# Reading a minibinder's interface with a Bacteroidota toxin

The target is a toxin from Bacteroidota, or possibly one domain of it. Its binding site is mostly helical, mixing aromatic, aliphatic and acidic side chains beside a short strand.

Target sequence: MANFKFTNKAVEDLSKIWDYTFEVWSERQADIYYESLISDCQKIADNTSLGKNYDGITQNLLGIKSNRHIIFYRSLNDNHVEIARILHERMDLKKKINE

Starting minibinder, 90 residues: NKLSPNEIKINSLLVKLRIYQYGLSPKSQEEVQKGLAHLKASGKAVKSGDKKKLKEARDFFKKLAAKSDEDGAKLANEIVEFLDALIAQQ

Folding the sequences together gives this model.
Amino acid sequence: MANFKFTNKAVEDLSKIWDYTFEVWSERQADIYYESLISDCQKIADNTSLGKNYDGITQNLLGIKSNRHIIFYRSLNDNHVEIARILHERMDLKKKINE
Amino acid sequence: NKLSPNEIKINSLLVKLRIYQYGLSPKSQEEVQKGLAHLKASGKAVKSGDKKKLKEARDFFKKLAAKSDEDGAKLANEIVEFLDALIAQQ
């Protein structure tokens, strides 16, 4: 199984998503949404070509829609994937990624 | 419902624990799952003033740090520092 890892910013993104989902919905829904995002990260690690090219934002950036968010990632050497950000689809993606 | 600063920190630590357990052996995942339960209980214990539960959680994470790889030990010790601060506030 190919491995994936999260940047510090991606960990912060996940934490904020969990908190928001908890506040709006419930703990159960926050856990379900979290597990769905992690499942999609595993699918990316299993086939890194699934995502769309987002090189209009920055070079070598790929992204795939997961629920209401886009999981941004880069393929690293030897079947490793770095999850760079997890941003809501309605955010200013270029601004958030270039911060 | 708004989350308090302590609840936000607890939830952040819960997310970090969940990320950390990915890729661990089933036995190691069981230990982290016990940690998740302890940390969730700490959120309730802060509201109720149950210092005993906070100390139980702190002691669990001290043991977990001693059993873990470098990344797990760093995270477990971060949790110990947070729990110590909560205990001091009670």

All structures and binding outcomes here are computed predictions, not laboratory measurements. Each round places mutations in the reference, the best binder so far.

## Helix 1 and the target's helical face

Round 1 combines I8F, R18I, I19F and K40E. Binder Ile8 grazes target Asp19, Arg18 meets target Asp31 and Tyr34, Ile19 rests on target Phe6 and Val11, and Lys40, in helix 2, pairs with target Glu27. True or false: these mutations would cost some binding.

True, predicted binding is lost, and the starting design stays the reference. The variant cannot be placed reliably, but removing salt bridges may contribute.

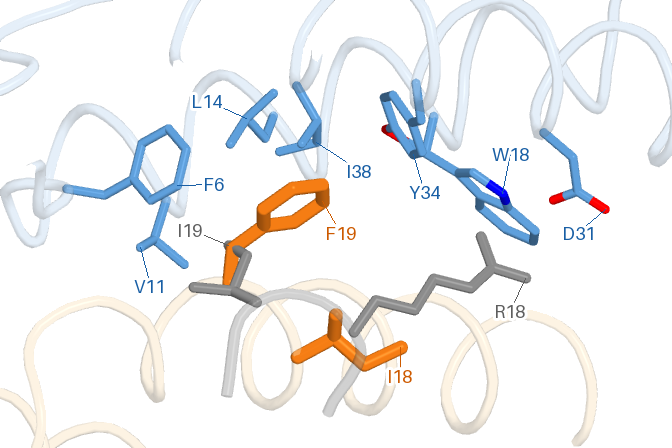
I19F and R18I, with old side chains gray, new ones orange and target residues, including Phe6, Asp31 and Tyr34, blue. Each close-up shows one of several predicted models, with close polar atoms joined by dashes; the description keeps to bonds found in a majority of the models.

Round 2 brings L3F, V15Y, K16E and K40N. The binder's loop residue Leu3 touches target Asp19, Phe22 and Glu23, Val15 meets target Leu14 and Ser15, Lys16 brushes target Val11, and Lys40 pairs with target Glu27. Would you expect this set to help engagement?

No, it is predicted to hinder engagement. The new contacts are uncertain, though tyrosine might crowd valine's space.

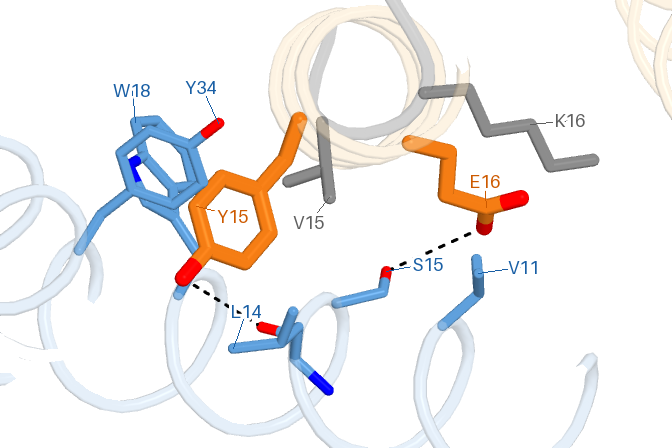
V15Y and K16E with target Val11, Leu14 and Ser15.

Round 3 tries N11W and V15H. Binder Asn11 lies against target Trp18 and hydrogen-bonds to target Asp19, while Val15 touches target Leu14 and Ser15. True or false: the pair would boost affinity.

False; predicted affinity goes down. No dependable arrangement emerges, perhaps because both rings are too bulky here.

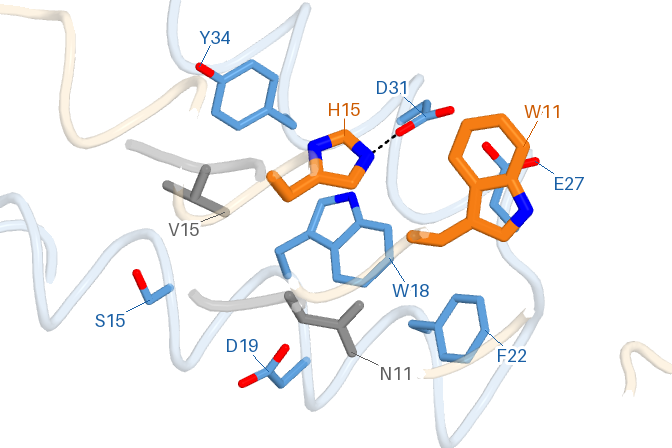
V15H and N11W with target Ser15, Trp18 and Asp19.

Round 4 makes N11D, V15T and R18K, at positions facing target Asp19, Leu14 and Asp31, respectively. True or false: the binder no longer binds as well as the reference.

True, it is predicted to bind less well. Its placement is unresolved, but aspartate could repel target Asp19, and threonine may suit target Leu14 less than valine does.

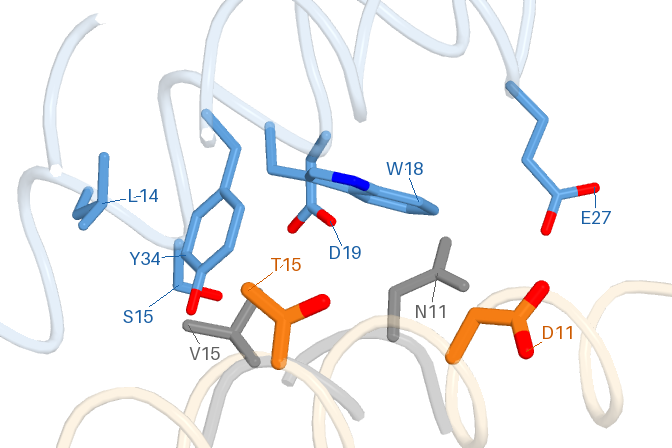
N11D and V15T with target Leu14, Trp18 and Asp19.

Round 5 combines N11Q, S12A, V15L and I19L. Binder Ser12 skims target Ser15, and the other positions line target Trp18, Leu14 and Phe6. What consequence does this have for binding?

Predicted binding becomes weaker, with no trustworthy contacts to inspect. Since the chemistry changes little, side-chain shape may matter.

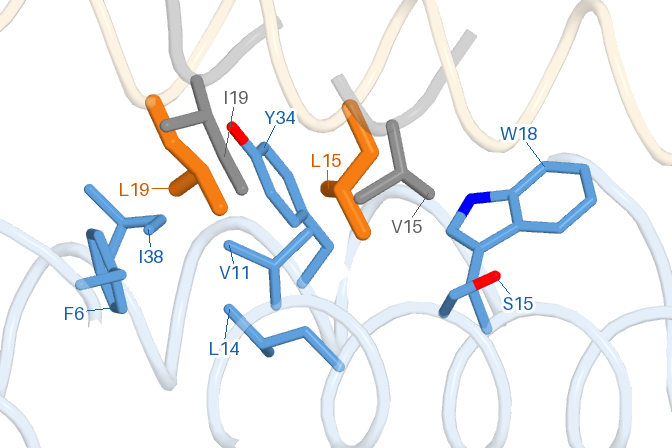
I19L and V15L with target Phe6, Val11 and Leu14.

## Position 18 and the flanking contacts

Round 6 pairs R18A with Y22I. Binder Arg18 forms a salt bridge with target Asp31, while Tyr22, in a loop, touches target Phe4 and hydrogen-bonds to target Gln42. Should you prioritize this variant?

No, deprioritize it; predicted binding falls. The complex is uncertain, but neither replacement side chain can supply those polar interactions.

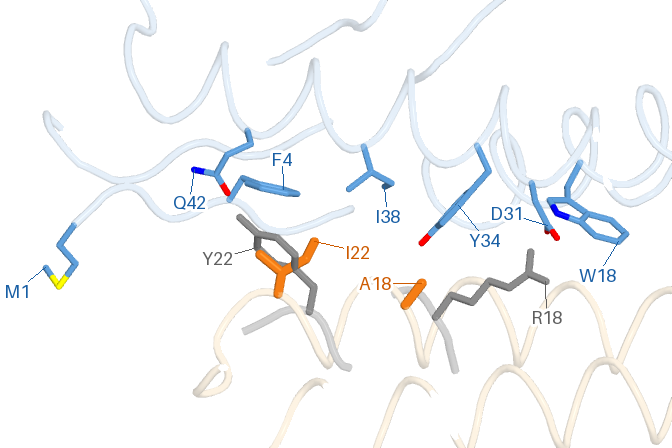
Y22I and R18A with target Phe4, Asp31 and Gln42.

Round 7 introduces L3Q, K16L and R18W. Binder Leu3 lies by target Phe22, Lys16 grazes target Val11, and Arg18 meets target Asp31 and Tyr34. True or false: this would cost some binding.

True, modelled binding is lost. Without a reliable structure, the missing arginine charge is only one candidate cause.

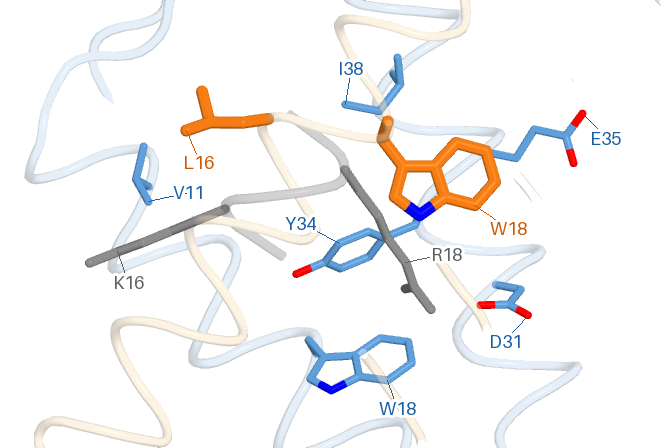
R18W and K16L with target Val11, Asp31 and Tyr34.

Round 8 tests N11I, K16E, I19Y and Y22K, where the original residues neighbor target Trp18, Val11, Phe6 and Phe4, respectively. Would you expect better engagement?

No, computed engagement suffers, and the binder's position is unclear. Tyrosine may crowd position 19, while lysine gives up an aromatic contact.

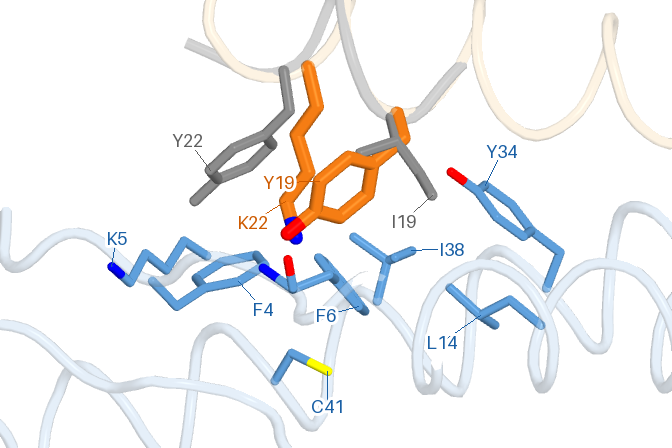
I19Y and Y22K, overlaid on the reference's pose, with target Phe4, Phe6 and Tyr34.

Round 9 makes S12A and K40I. Binder Ser12 lightly contacts target Ser15, and Lys40 forms a salt bridge with target Glu27. True or false: these mutations would boost affinity.

False; predicted affinity drops. The new geometry is in doubt, though losing the charge pair is a plausible cause.

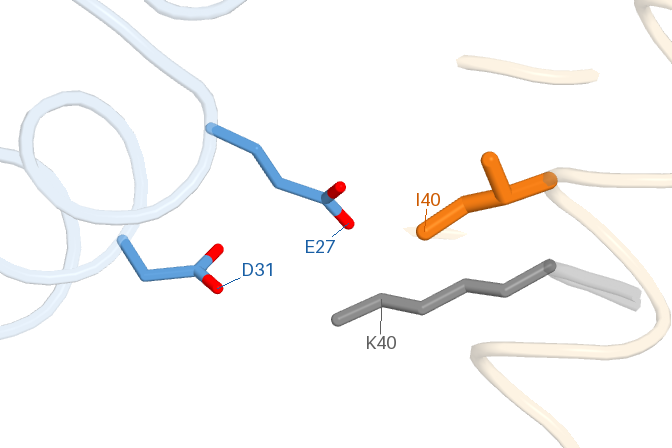
K40I with target Glu27 and Asp31.

## Along helix 1 and across to helix 4

Round 10 combines L3V, V15T, R18F and K40N, at positions touching target Phe22, Leu14, Asp31 and Glu27, respectively. True or false: this variant no longer binds as well as the reference.

True, it is expected to bind less well, so the starting design remains the reference. No firm placement emerges; again, removing partners for the target's acids may hurt.

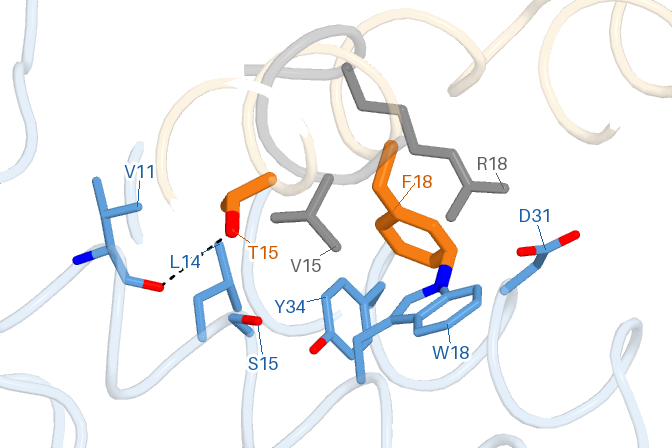
V15T and R18F with target Leu14, Asp31 and Tyr34.

Round 11 tries I8R and D71N. Binder Ile8 only brushes target Asp19, and Asp71, in helix 4, has no lasting target contact. What happens to binding?

Predicted binding becomes stronger, and both mutations enter the reference. Binder Arg8 forms a salt bridge with target Glu23, and Asn71 hydrogen-bonds to target Asn8. The binder shifts, letting its Lys16 pair with target Glu12 and rest against target Val11 and Ser15. Its Leu3 leaves target Asp19 and Glu23, and its Asn11 loses the bond to target Asp19. Both mutations make the binder more positive, which probably suits this acidic surface.

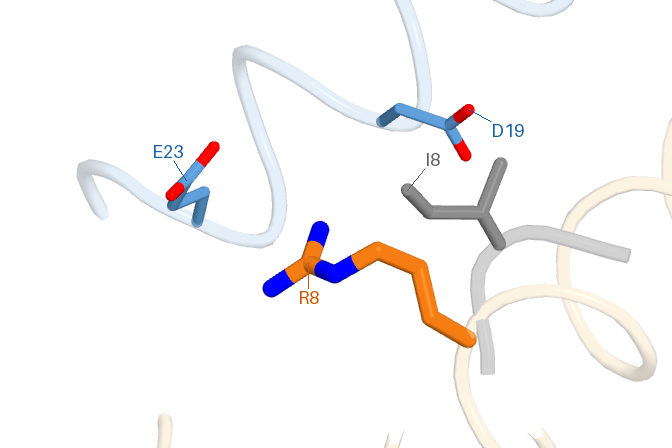
I8R with target Asp19 and Glu23.

Round 12 makes L14S, I19T and Y20F in helix 1. Binder Ile19 now touches target Phe6, Val11, Leu14 and Tyr34, whereas binder Leu14 and Tyr20 make no consistent contact. Should you prioritize this variant?

Yes; predicted binding rises greatly, and all three carry forward. Binder Thr19 keeps the contacts with target Phe6, Val11 and Leu14 and hydrogen-bonds to target Tyr34. Binder Val15 also reaches that tyrosine, and Asn1 bonds to target Trp25's backbone. Threonine's mix of methyl and hydroxyl seems well matched here, though binder Ser14 and Phe20, still off the interface, could help indirectly.

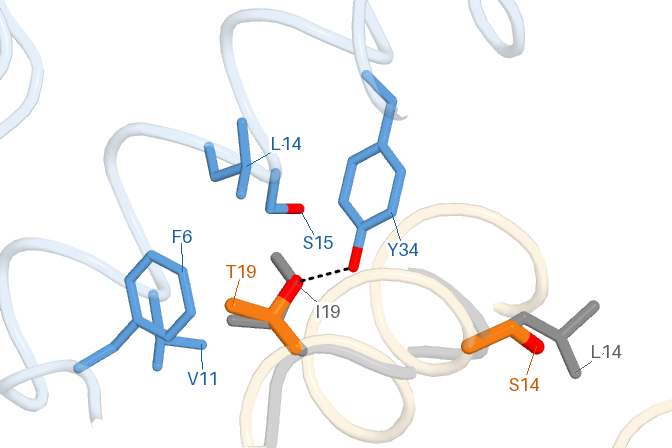
I19T and L14S with target Phe6, Val11 and Tyr34.

Round 13 pairs T19I with Y22I. Binder Thr19 bonds to target Tyr34, and Tyr22 now nestles against target Phe4, Phe6 and Ile38. True or false: the pair would cost some binding.

True, predicted binding falls sharply, and the reference stands. Binder Ile19 keeps nonpolar contacts but lacks the hydrogen bond, and Ile22 merely skims target Ala2, Phe4 and Ile38. Binder Val15 also loses target Ser15 and Tyr34. Either mutation could be loosening the fit.

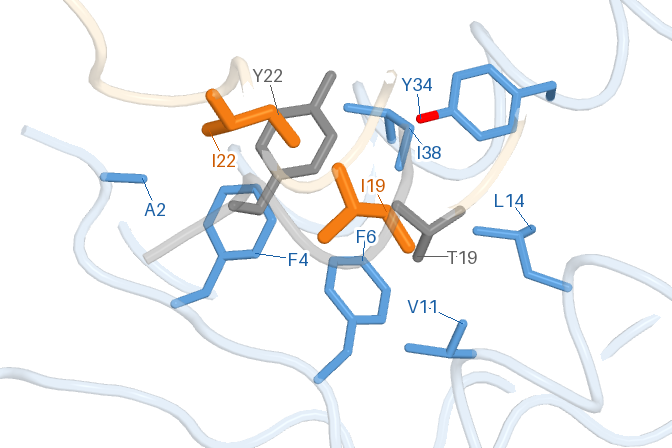
T19I and Y22I with target Phe4, Phe6, Tyr34 and Ile38.

Round 14 brings R8E, R18Q and N71H. Binder Arg8 and Arg18 pair with target Glu23 and Asp31, and Asn71 bonds to target Asn8. Would you expect these mutations to help engagement?

No, they are predicted to hinder it and are dropped. Binder His71 still bonds to target Asn8, and Gln18 still touches target Tyr34, but both salt bridges vanish, which likely explains the decline.

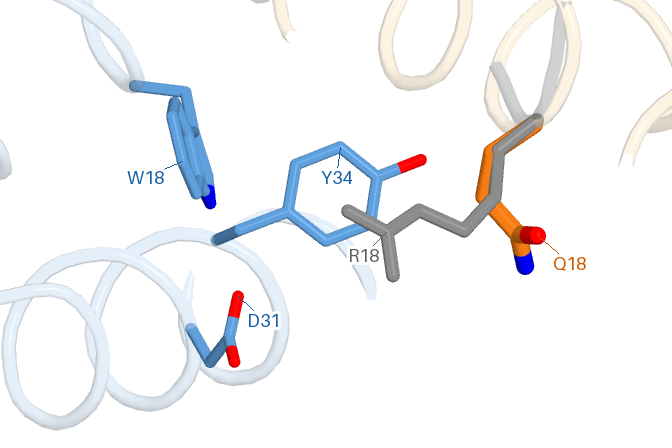
R18Q with target Trp18, Asp31 and Tyr34.

Round 15 tests R8I and T19I, at the positions bonded to target Glu23 and Tyr34. True or false: this would boost affinity.

False; computed affinity drops steeply, and the reference is unchanged. Binder Ile8 finds target Phe22, and Ile19 makes broad contact, including with target Tyr34, but their polar interactions disappear, as do binder Asn1's bonds to the target backbone. Nonpolar contact appears a poor substitute, though neither mutation is tested alone.

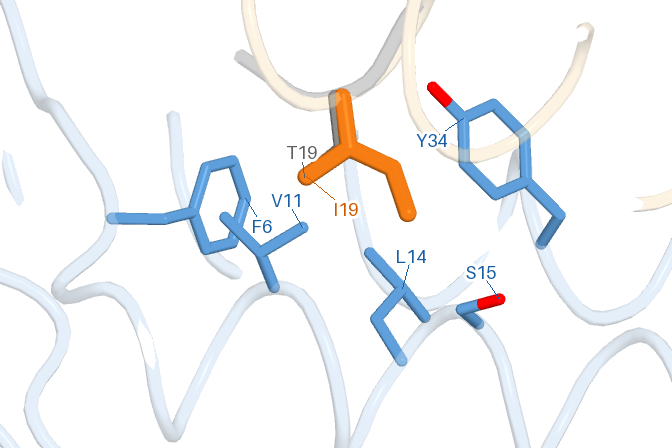
T19I with target Phe6, Leu14 and Tyr34.

## The supporting helices and the central face

Round 16 places V32I and A37E in helix 2, and K74L and I79V in helix 4. None of the original residues steadily touches the target. True or false: the binder no longer binds as well as the reference.

False; it is predicted to bind better and becomes the reference. Binder Leu74 just grazes target Asn8 and the others stay clear, so the contacts do not explain the gain.

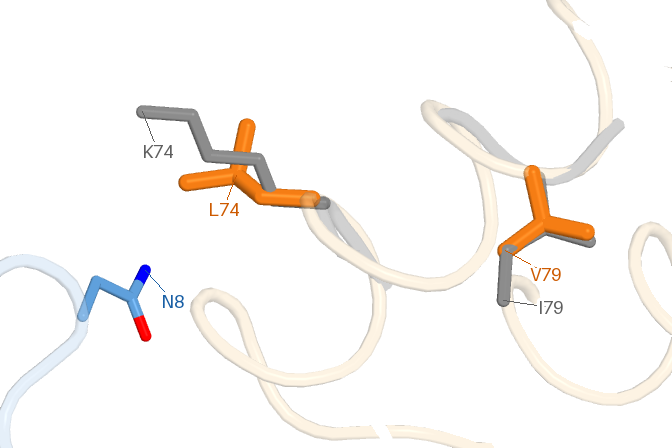
K74L and I79V with target Asn8.

Round 17 combines V15G, R18A, S25D and N71D. Binder Val15 touches target Ser15, Trp18 and Tyr34, while Arg18 meets that tyrosine and now pairs with target Glu35. The binder's loop residue Ser25 brushes target Met1, and Asn71 bonds to target Asn8. What is the consequence for binding?

Predicted binding becomes weaker. Binder Gly15 and Ala18 scarcely reach target Tyr34 and the salt bridge is gone, whereas binder Asp25 and Asp71 retain the earlier contacts. The shortened central side chains seem the likeliest cause, though added negative charge could contribute.

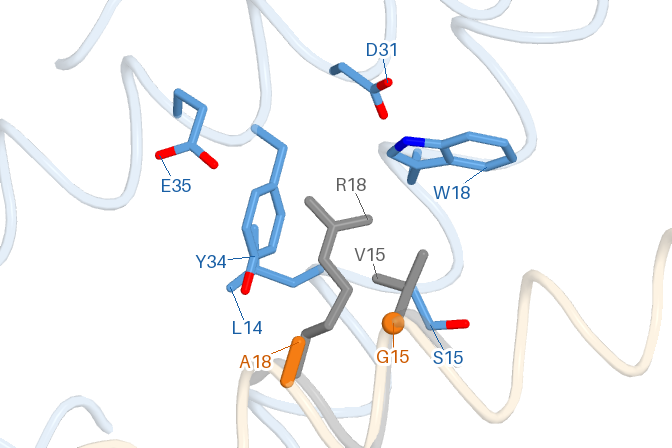
V15G and R18A with target Trp18, Tyr34 and Glu35.

## The whole interface

The best design comes from round 16 and is predicted to bind far better than the start. It carries I8R, L14S, I19T, Y20F, V32I, A37E, D71N, K74L and I79V.

Final sequence: NKLSPNERKINSLSVKLRTFQYGLSPKSQEEIQKGLEHLKASGKAVKSGDKKKLKEARDFFKKLAAKSDENGALLANEVVEFLDALIAQQ

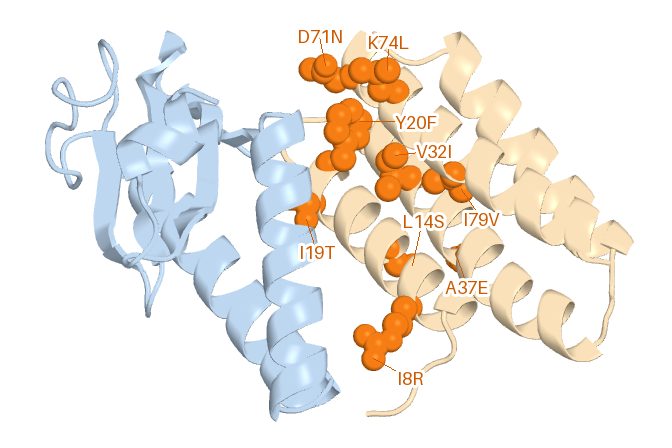
The final complex, with the target pale blue, the binder pale orange and side chains that differ from the start as orange spheres.

Because mutations always come in groups, preferences at single positions are inferences. At the center, the predictions favor compact binder residues: Val15 against target Trp18 and Tyr34, and Thr19 combining nonpolar contact with a hydrogen bond to target Tyr34. Alongside, they favor aromatic Tyr22 against target Phe4 and Phe6, Asn11 beside target Trp18, and a neutral hydrogen-bonding residue at position 71 for target Asn8.

They also favor positive side chains facing the acids: binder Arg8 toward target Glu23 (a pairing not evident in the final model), Lys16 toward target Glu12, and Arg18 toward target Asp31 or Glu35. They disfavor combinations that remove these charges, enlarge or strip position 15, restore isoleucine at 19, or take the ring from position 22.